Biochemist: The target is an HCP-like protein from Rhizophagus irregularis.

Target sequence: MYTADLGHNKAQYNLALMYKDGEGVEKDYNKTFEFSKRSAEGKYYRGVLQLGICYYEGIGTSVNKQKGYELIQEAKILEKRRTK

Starting nanobody: QVQLQESGGGLVQAGGSLRLSCTTSGLTSSIILVSWFRQAPGEEREFVGAIFWERGTTDYADSVKGRFTISRDNAKNTFYLQMNSLKTEDTAVYYCAALAFDRDGPEGLYDYWGQGTQVTVSS

Predicted starting complex, target first:
């Protein structure tokens, strides 16, 4: 994965939000989950956070609160590393 | 930019009920979840429960499950902790906290805390 991939991972996160809210597209929780997962694979902290929320609330996936919790904690760690 | 203020604490007899409020202000549309914590004197802060913004999914610590309920008002600016069947071991300072990000400012993920409200359960 290239160091320049941050822009790509942010774009995938933004697509997840567009499908979550129906912004310019039909609302689609399955695509919300898919793009959140792609962004999280690139370790963009908001993508990891959104994937965790998807697992916690059952957005485009079956509820898995343990995985949701772990991902939310990972997102907090990733965010701290980016700002410090 | 999110500010939290707890209220509704007080003295209550064991077996009784009490409802705490957590009033939020600022850019509340950036809130991801609101949590309740508690801390008794000389003890570490303990997770009580949480409510997620998008779908309102709740989660609770085992010690309060079935007795405590988290909810929010229609305007989504006040969150409640309904505490039923209170026990003396529920005596603590209760805090609400919000996990949020700033949509209009510098990119970041922030934890915001209230100042706490005392709950005392007497036998």
């Amino acid at each position: 994965m290239y160091t320049a991939d941050l822009g790509h991972n942010k774009a995938q996160y933004n697509l997840a939000l567009m499908y979550k809210d129906g912004e310019g597209v039909e609302k689609d929780y399955n695509k919300t989950f898919e793009f959140s997962k792609r962004s999280a694979e690139g370790k963009y902290y908001r993508g990891v956070l959104q994937l965790g929320i998807c697992y916690y609330e059952g957005i485009g996936t079956s509820v898995n609160k343990q995985k949701g919790y772990e991902l939310i904690q990972e997102a907090k760690i990733l965010e701290k590393r980016r700002t410090k | 930019q999110v500010q939290l203020q707890e209220s509704g604490g007080g003295l209550v007899q064991a077996g009784g009920s009490l409802r705490l409020s957590c009033t939020t202000s600022g850019l509340t549309s950036s809130i991801i979840l609101v949590s309740w914590f508690r801390q008794a004197p000389g003890e570490e802060r303990e997770f009580v429960g949480a409510i997620f913004w998008e779908r309102g999914t709740t989660d609770y610590a085992d010690s309060v499950k079935g007795r405590f309920t988290i909810s929010r008002d229609n305007a989504k600016n006040t969150f409640y902790l309904q505490m039923n069947s209170l026990k003396t071991e529920d005596t603590a300072v209760y805090y609400c906290a919000a996990l949020a990000f700033d949509r209009d400012g510098p990119e970041g993920l922030y934890d915001y805390w209230g100042q706490g409200t005392q709950v005392t359960v007497s036998s």

Structural biologist: All structures and binding effects here come from computer prediction, not laboratory measurement.

Biochemist: Numbering each chain sequentially, what does the nanobody's Asp111 to Phe do in CDR3?

Structural biologist: Predicted binding is much weaker. Asp111 only grazes target Lys76, and with Phe the complex cannot be modelled reliably, so contacts offer no explanation.

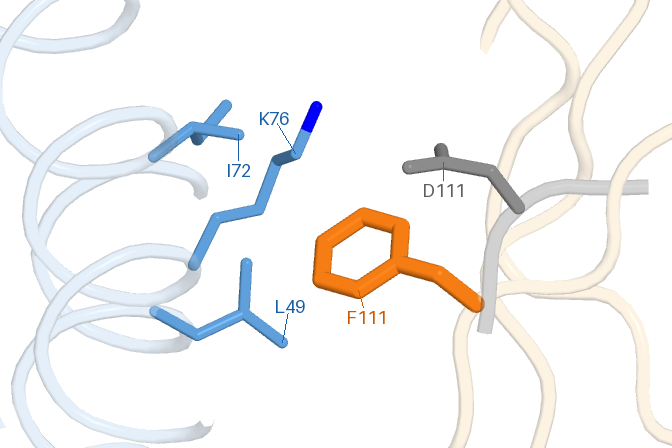
Asp111 to Phe near target Leu49, Ile72 and Lys76, with the old side chain gray, the new orange and target residues blue. Each close-up shows one of several predicted models, with close polar atoms joined by dashes; only those that persist from model to model count as bonds in the text.

Biochemist: What about Leu99 to Phe, also in CDR3?

Structural biologist: Predicted affinity is much higher. Leu rests against target Lys76, while Phe also reaches target Leu49, probably filling the nonpolar space between them better. This becomes the best design so far.

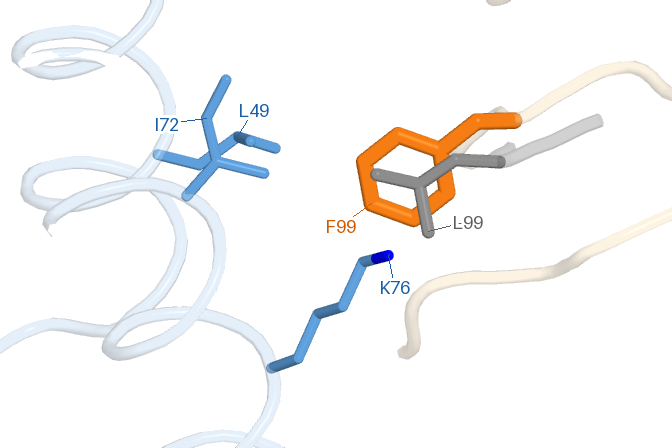
Leu99 to Phe with target Leu49, Ile72 and Lys76.

Biochemist: Building on that, Phe52 to Val, Arg55 to Gln and Asp102 to Gly?

Structural biologist: This candidate is expected to be a far weaker binder. In CDR2, Phe52 had covered target Tyr56, Glu57 and Ile72, and Arg55 lay along target Tyr29, Glu57 and Ile59. Smaller side chains may lose that packing, but no dependable complex emerges.

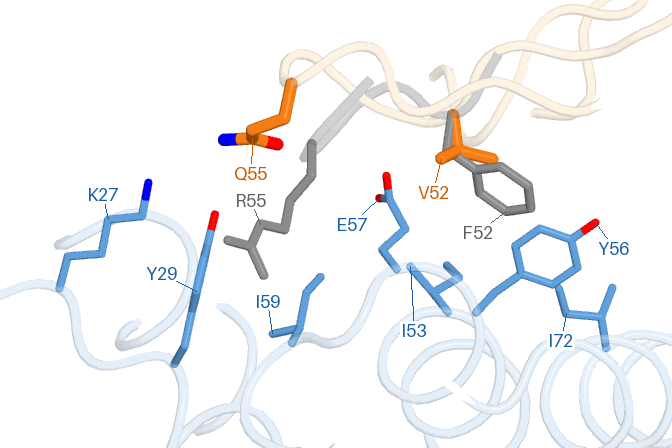
Arg55 to Gln and Phe52 to Val, overlaid on the earlier pose, near target Tyr29, Tyr56, Glu57 and Ile72.

Biochemist: Arg55 to Gly, Phe99 to Leu and Phe101 to Asp?

Structural biologist: The combination is predicted to be severely damaging. Asp101 gains a salt bridge to target Arg46, but Gly55 keeps only a backbone hydrogen bond to target Glu57, and Leu99 gives up target Leu49. The lost packing probably outweighs the new charge pair.

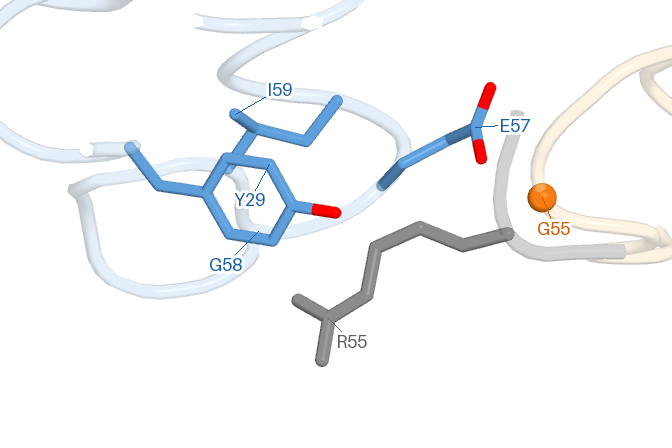
Arg55 to Gly with target Tyr29, Glu57, Gly58 and Ile59.

Biochemist: And Phe101 to Asp with Gly56 to Leu and Pro106 to Glu?

Structural biologist: Predicted binding is stronger, and all three carry forward. Phe101 simply leaned against target Arg46, whereas Asp also pairs with its charge. Leu56 retains the backbone bond to target Glu57, and Glu106 finds no stable partner. The salt bridge is a plausible cause, though it is not isolated and others disappear.

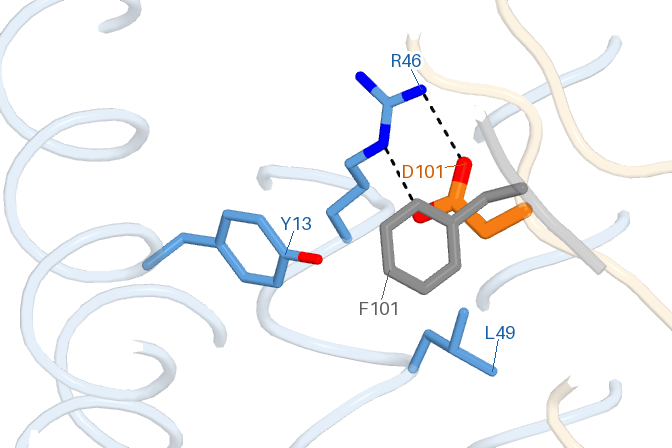
Phe101 to Asp with target Tyr13, Arg46 and Leu49.

Biochemist: Asp111 to Glu?

Structural biologist: It is predicted to be tolerated, with essentially no change. Neither acid holds a lasting contact with the target, and Asp stays.

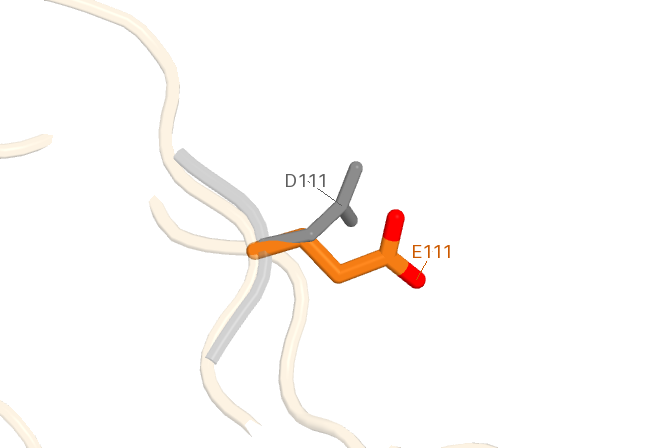
Asp111 to Glu, with no target residue close enough to draw.

Biochemist: Gly108 to Ser, in CDR3?

Structural biologist: Predicted affinity is lower. Gly sits loosely beside target Tyr45, Arg46 and Glu79, while Ser hydrogen-bonds to target Glu79 and Arg82. Those added bonds don't explain the loss; the loop may need glycine's flexibility.

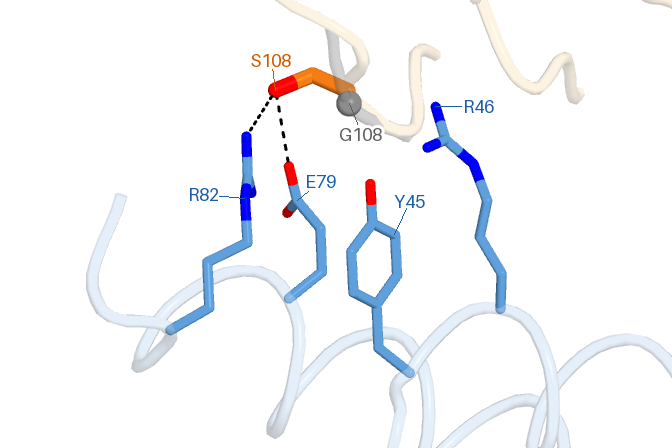
Gly108 to Ser with target Tyr45, Arg46, Glu79 and Arg82.

Biochemist: Arg55 to Gln by itself?

Structural biologist: That is computed to be unfavorable. Gln still touches target Glu57 and Ile59, but trades packing against target Tyr29 for a hydrogen bond and loses Arg's bonds to the backbone of target Glu57 and Gly58. Arginine's reach and hydrogen-bonding tip seem to matter.

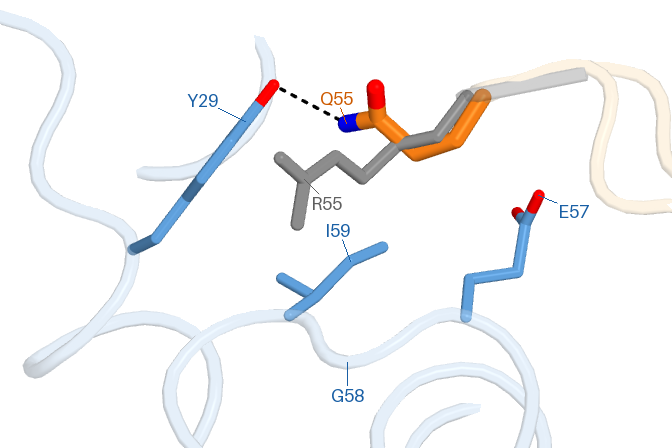
Arg55 to Gln with target Tyr29, Glu57, Gly58 and Ile59.

Biochemist: Leu33 to Phe in CDR1, with Asp102 to Asn and Gly105 to Gln in CDR3?

Structural biologist: This is predicted to be advantageous and becomes the best design so far. Position 33 still has no steady partner, Asn102 preserves a backbone bond to target Arg46, and Gln105 adds another. The nanobody's Glu106 now bonds to target Tyr45, and its Glu107 meets target Glu79 and Thr83. CDR3 may be better seated, but no single mutation can be credited.

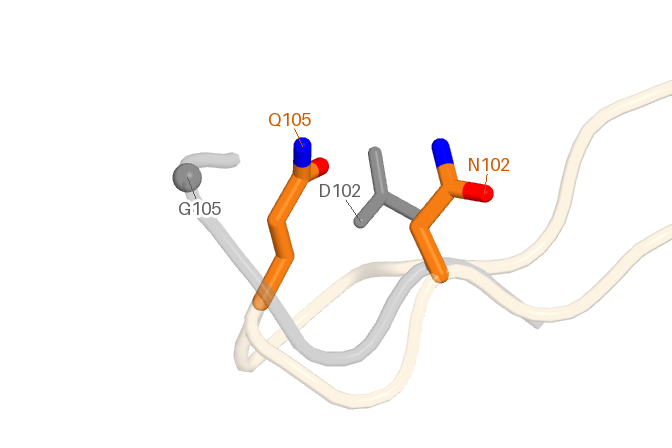
Asp102 to Asn and Gly105 to Gln, with no target residue close enough to draw.

Biochemist: Arg55 to Leu, Arg103 to Asp and Gly108 to Asn?

Structural biologist: Predicted binding is weaker. Leu55 preserves the packing but cannot bond to target Gly58 as Arg did. Asp103 leaves target Leu17, and although Asn108 bonds to target Tyr45 and Glu79, several neighboring CDR3 contacts vanish.

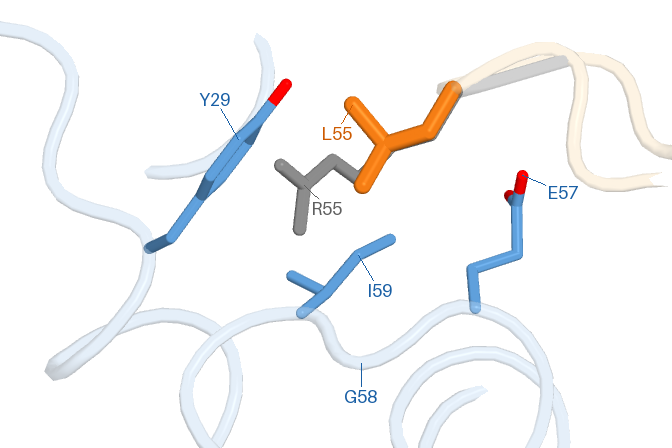
Arg55 to Leu with target Tyr29, Glu57, Gly58 and Ile59.

Biochemist: Glu106 to Pro?

Structural biologist: Predicted affinity is about the same, so Glu remains. Pro keeps the backbone bond to target Tyr45 and drops the salt bridge to target Lys10, suggesting that this charge pair contributes little.

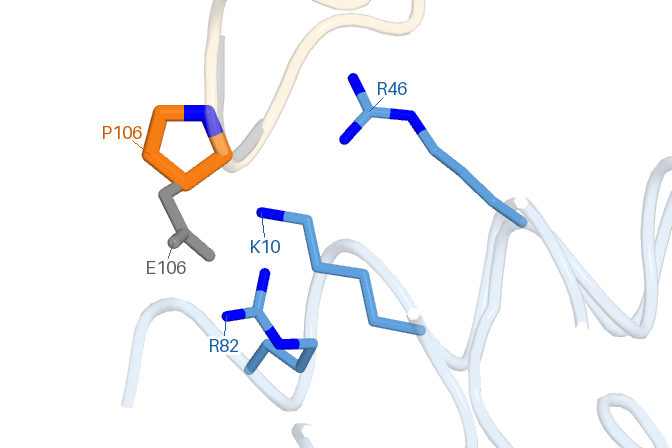
Glu106 to Pro with target Lys10, Arg46 and Arg82.

Biochemist: Leu56 to Tyr, Phe99 to Ser and Arg103 to Trp?

Structural biologist: A much weaker binder is expected. Ser99 loses Phe's hold on target Leu49 and Lys76, and the nanobody docks differently. Tyr56 now reaches target Leu17 and Gln50, while Trp103 moves from target Leu17 to target Tyr56, Glu57 and Ile72, the patch Phe52 had occupied.

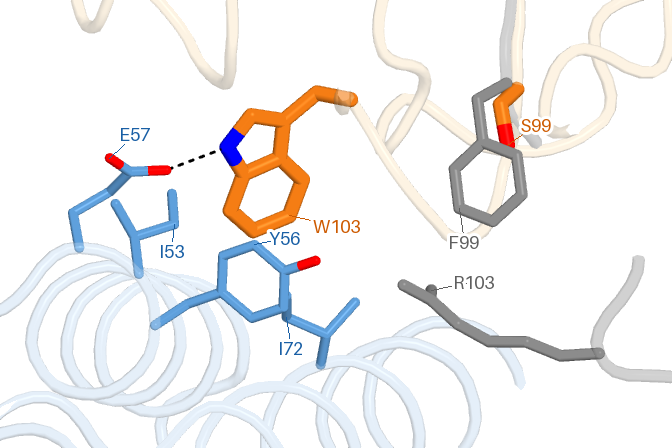
Arg103 to Trp and Phe99 to Ser, with the old binder overlaid on the new pose, near target Ile53, Tyr56, Glu57 and Ile72.

Biochemist: Arg103 to Lys, Glu106 to Arg and Leu109 to Glu?

Structural biologist: Predicted affinity falls sharply. Lys103 leaves target Leu17, and Arg106 loses target Lys10 and Tyr45. Leu109 had nestled among target Tyr45, Lys76 and Glu79, but Glu makes no lasting contact, perhaps because a charge suits that spot poorly.

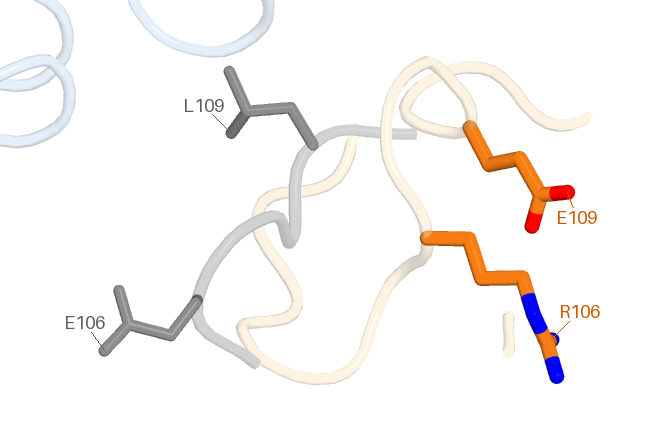
Leu109 to Glu and Glu106 to Arg, with the old binder overlaid on the new pose and no target residue close enough to draw.

Biochemist: Phe99 to Leu, Gln105 to Gly and Glu107 to Arg?

Structural biologist: These are computed to be strongly unfavorable together. Leu99 again misses target Leu49, and Gly105 loses the bond to target Arg46. Arg107 exchanges contact with target Glu79 and Thr83 for a position near target Lys10 and Arg46, where repulsion is likely.

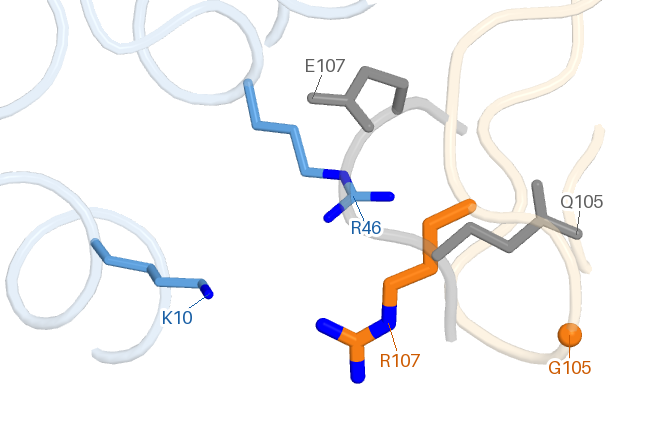
Glu107 to Arg and Gln105 to Gly, with the old binder overlaid on the new pose, near target Lys10 and Arg46.

Biochemist: Leu56 to Phe, in CDR2?

Structural biologist: Predicted binding is weaker. Both residues make the same backbone bond to target Glu57, so the contacts leave this unexplained.

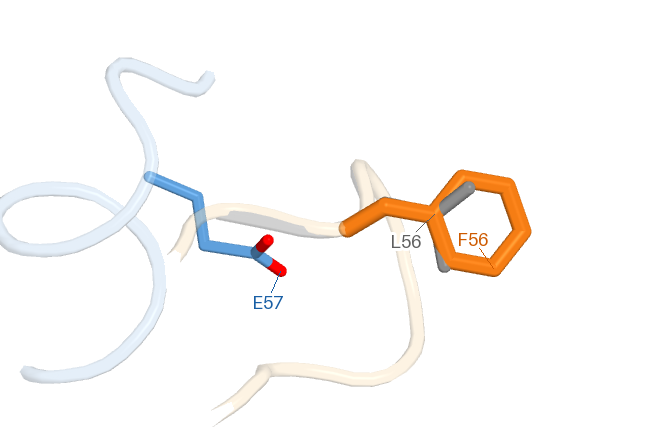
Leu56 to Phe with target Glu57.

Biochemist: Phe99 to Ile, Glu106 to Asp and Leu109 to Trp?

Structural biologist: The set is predicted to be highly damaging. Asp106 pairs with target Arg46 as well as Lys10, and Trp109 extends to target Leu49 and Ala75. However, Ile99 loses both of Phe's partners and position 109 loses its backbone bond to target Glu79. The larger ring apparently cannot compensate.

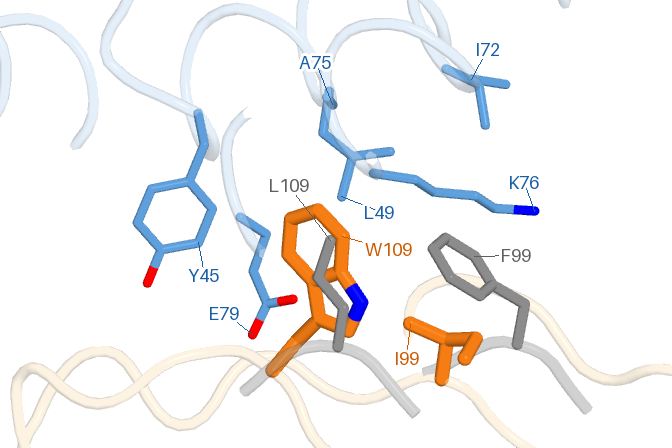
Leu109 to Trp and Phe99 to Ile with target Tyr45, Leu49, Lys76 and Glu79.

Biochemist: Asp101 to Glu, Glu106 to Pro and Glu107 to Ala?

Structural biologist: Predicted affinity is lower. Glu101 keeps the salt bridge to target Arg46 and adds target Tyr13 and Leu49, but Pro106 disengages and Ala107 swaps its packing for a backbone bond to target Arg82. Pro106 was tolerated alone, which points toward the other mutations or their combination.

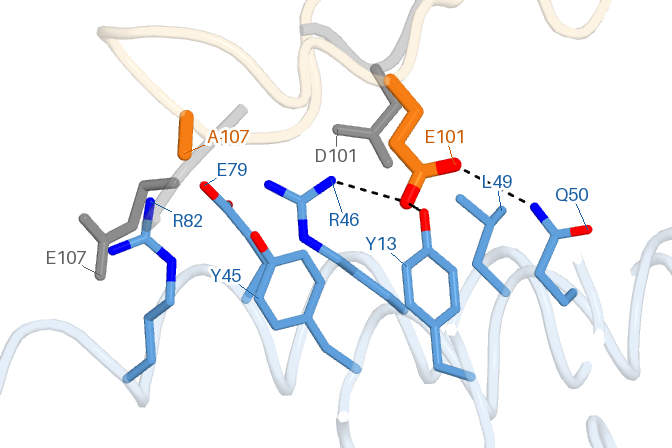
Asp101 to Glu and Glu107 to Ala with target Tyr13, Arg46, Leu49, Glu79 and Arg82.

Biochemist: Glu106 to Pro and Glu107 to Ala with Gly108 to Asp?

Structural biologist: This candidate is expected to be a far weaker binder. Asp108 forms salt bridges to target Arg46 and Arg82, yet sits near the like charge of target Glu79. The nanobody's Asn102, Gln105 and Leu109 lose their backbone bonds to the target, suggesting a displaced loop.

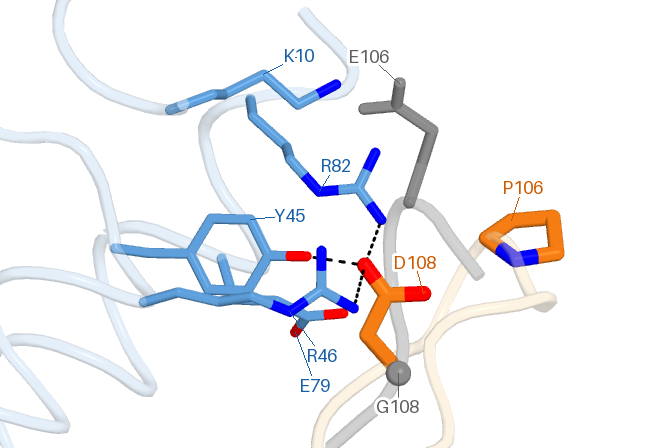
Gly108 to Asp and Glu106 to Pro with target Tyr45, Arg46, Glu79 and Arg82.

Biochemist: Arg55 to His, Thr57 to Lys and Arg103 to Asp?

Structural biologist: Predicted binding is much weaker. The mutations remove Arg55, which bonded to target Gly58, Thr57, which bonded to target Glu57, and Arg103, which touched target Leu17. The resulting complex is too uncertain to show what replaces those contacts.

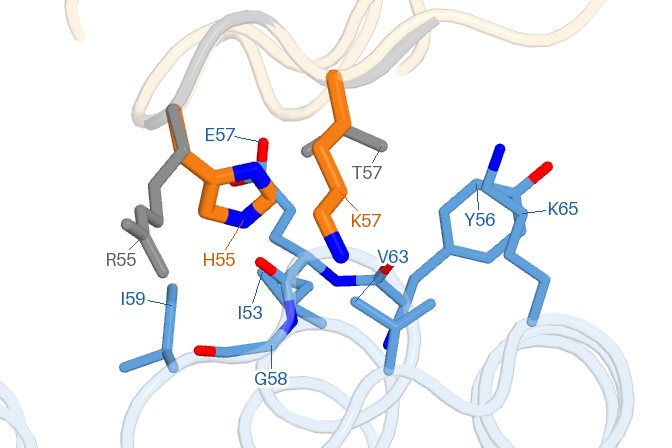
Arg55 to His and Thr57 to Lys, overlaid on the earlier pose, near target Tyr56, Glu57, Gly58 and Ile59.

Biochemist: Which design comes out best overall?

Structural biologist: The one that gains Phe33, Leu56, Phe99, Asp101, Asn102, Gln105 and Glu106. Its predicted binding is far stronger than the starting nanobody's, with a confidently modelled interface.

Final sequence: QVQLQESGGGLVQAGGSLRLSCTTSGLTSSIIFVSWFRQAPGEEREFVGAIFWERLTTDYADSVKGRFTISRDNAKNTFYLQMNSLKTEDTAVYYCAAFADNRDQEEGLYDYWGQGTQVTVSS

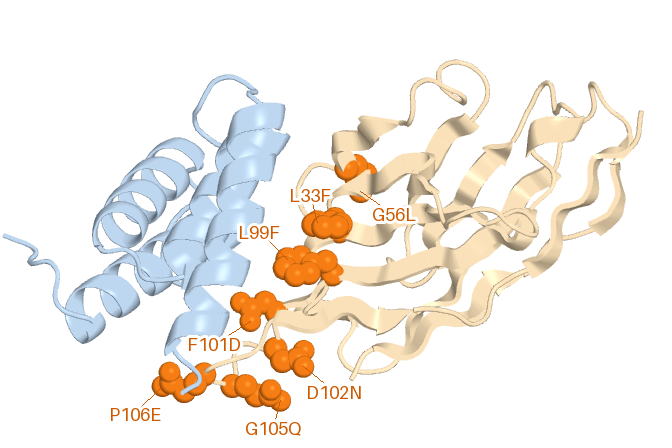
The final complex, with the target pale blue, the binder pale orange and side chains that differ from the start as orange spheres.

Biochemist: What does this target want from a binder?

Structural biologist: The predictions favor nonpolar packing against its helices. Phe99, spanning target Leu49 and Lys76, is the clearest gain, and the modelled interface also rests on the nanobody's Ile32, Phe52 and Leu109. In CDR2, they favor Arg55 reaching the backbone of target Gly58, with Glu54 pairing with target Lys20 and Lys27 and Thr57 bonding to target Glu57. In CDR3, they favor Gly108 and backbone bonds to target Tyr45, Arg46 and Glu79. An acid at 101 facing target Arg46 also looks suitable, though it is never changed alone.

They disfavor smaller residues at 99, replacing Arg55 or Gly108, and Phe at 56 or 111. Charge at 109 and positive charge at 107 look risky, on evidence from combined mutations only. Extra hydrogen bonds or salt bridges do not reliably raise predicted affinity, especially when existing packing or backbone bonds are lost.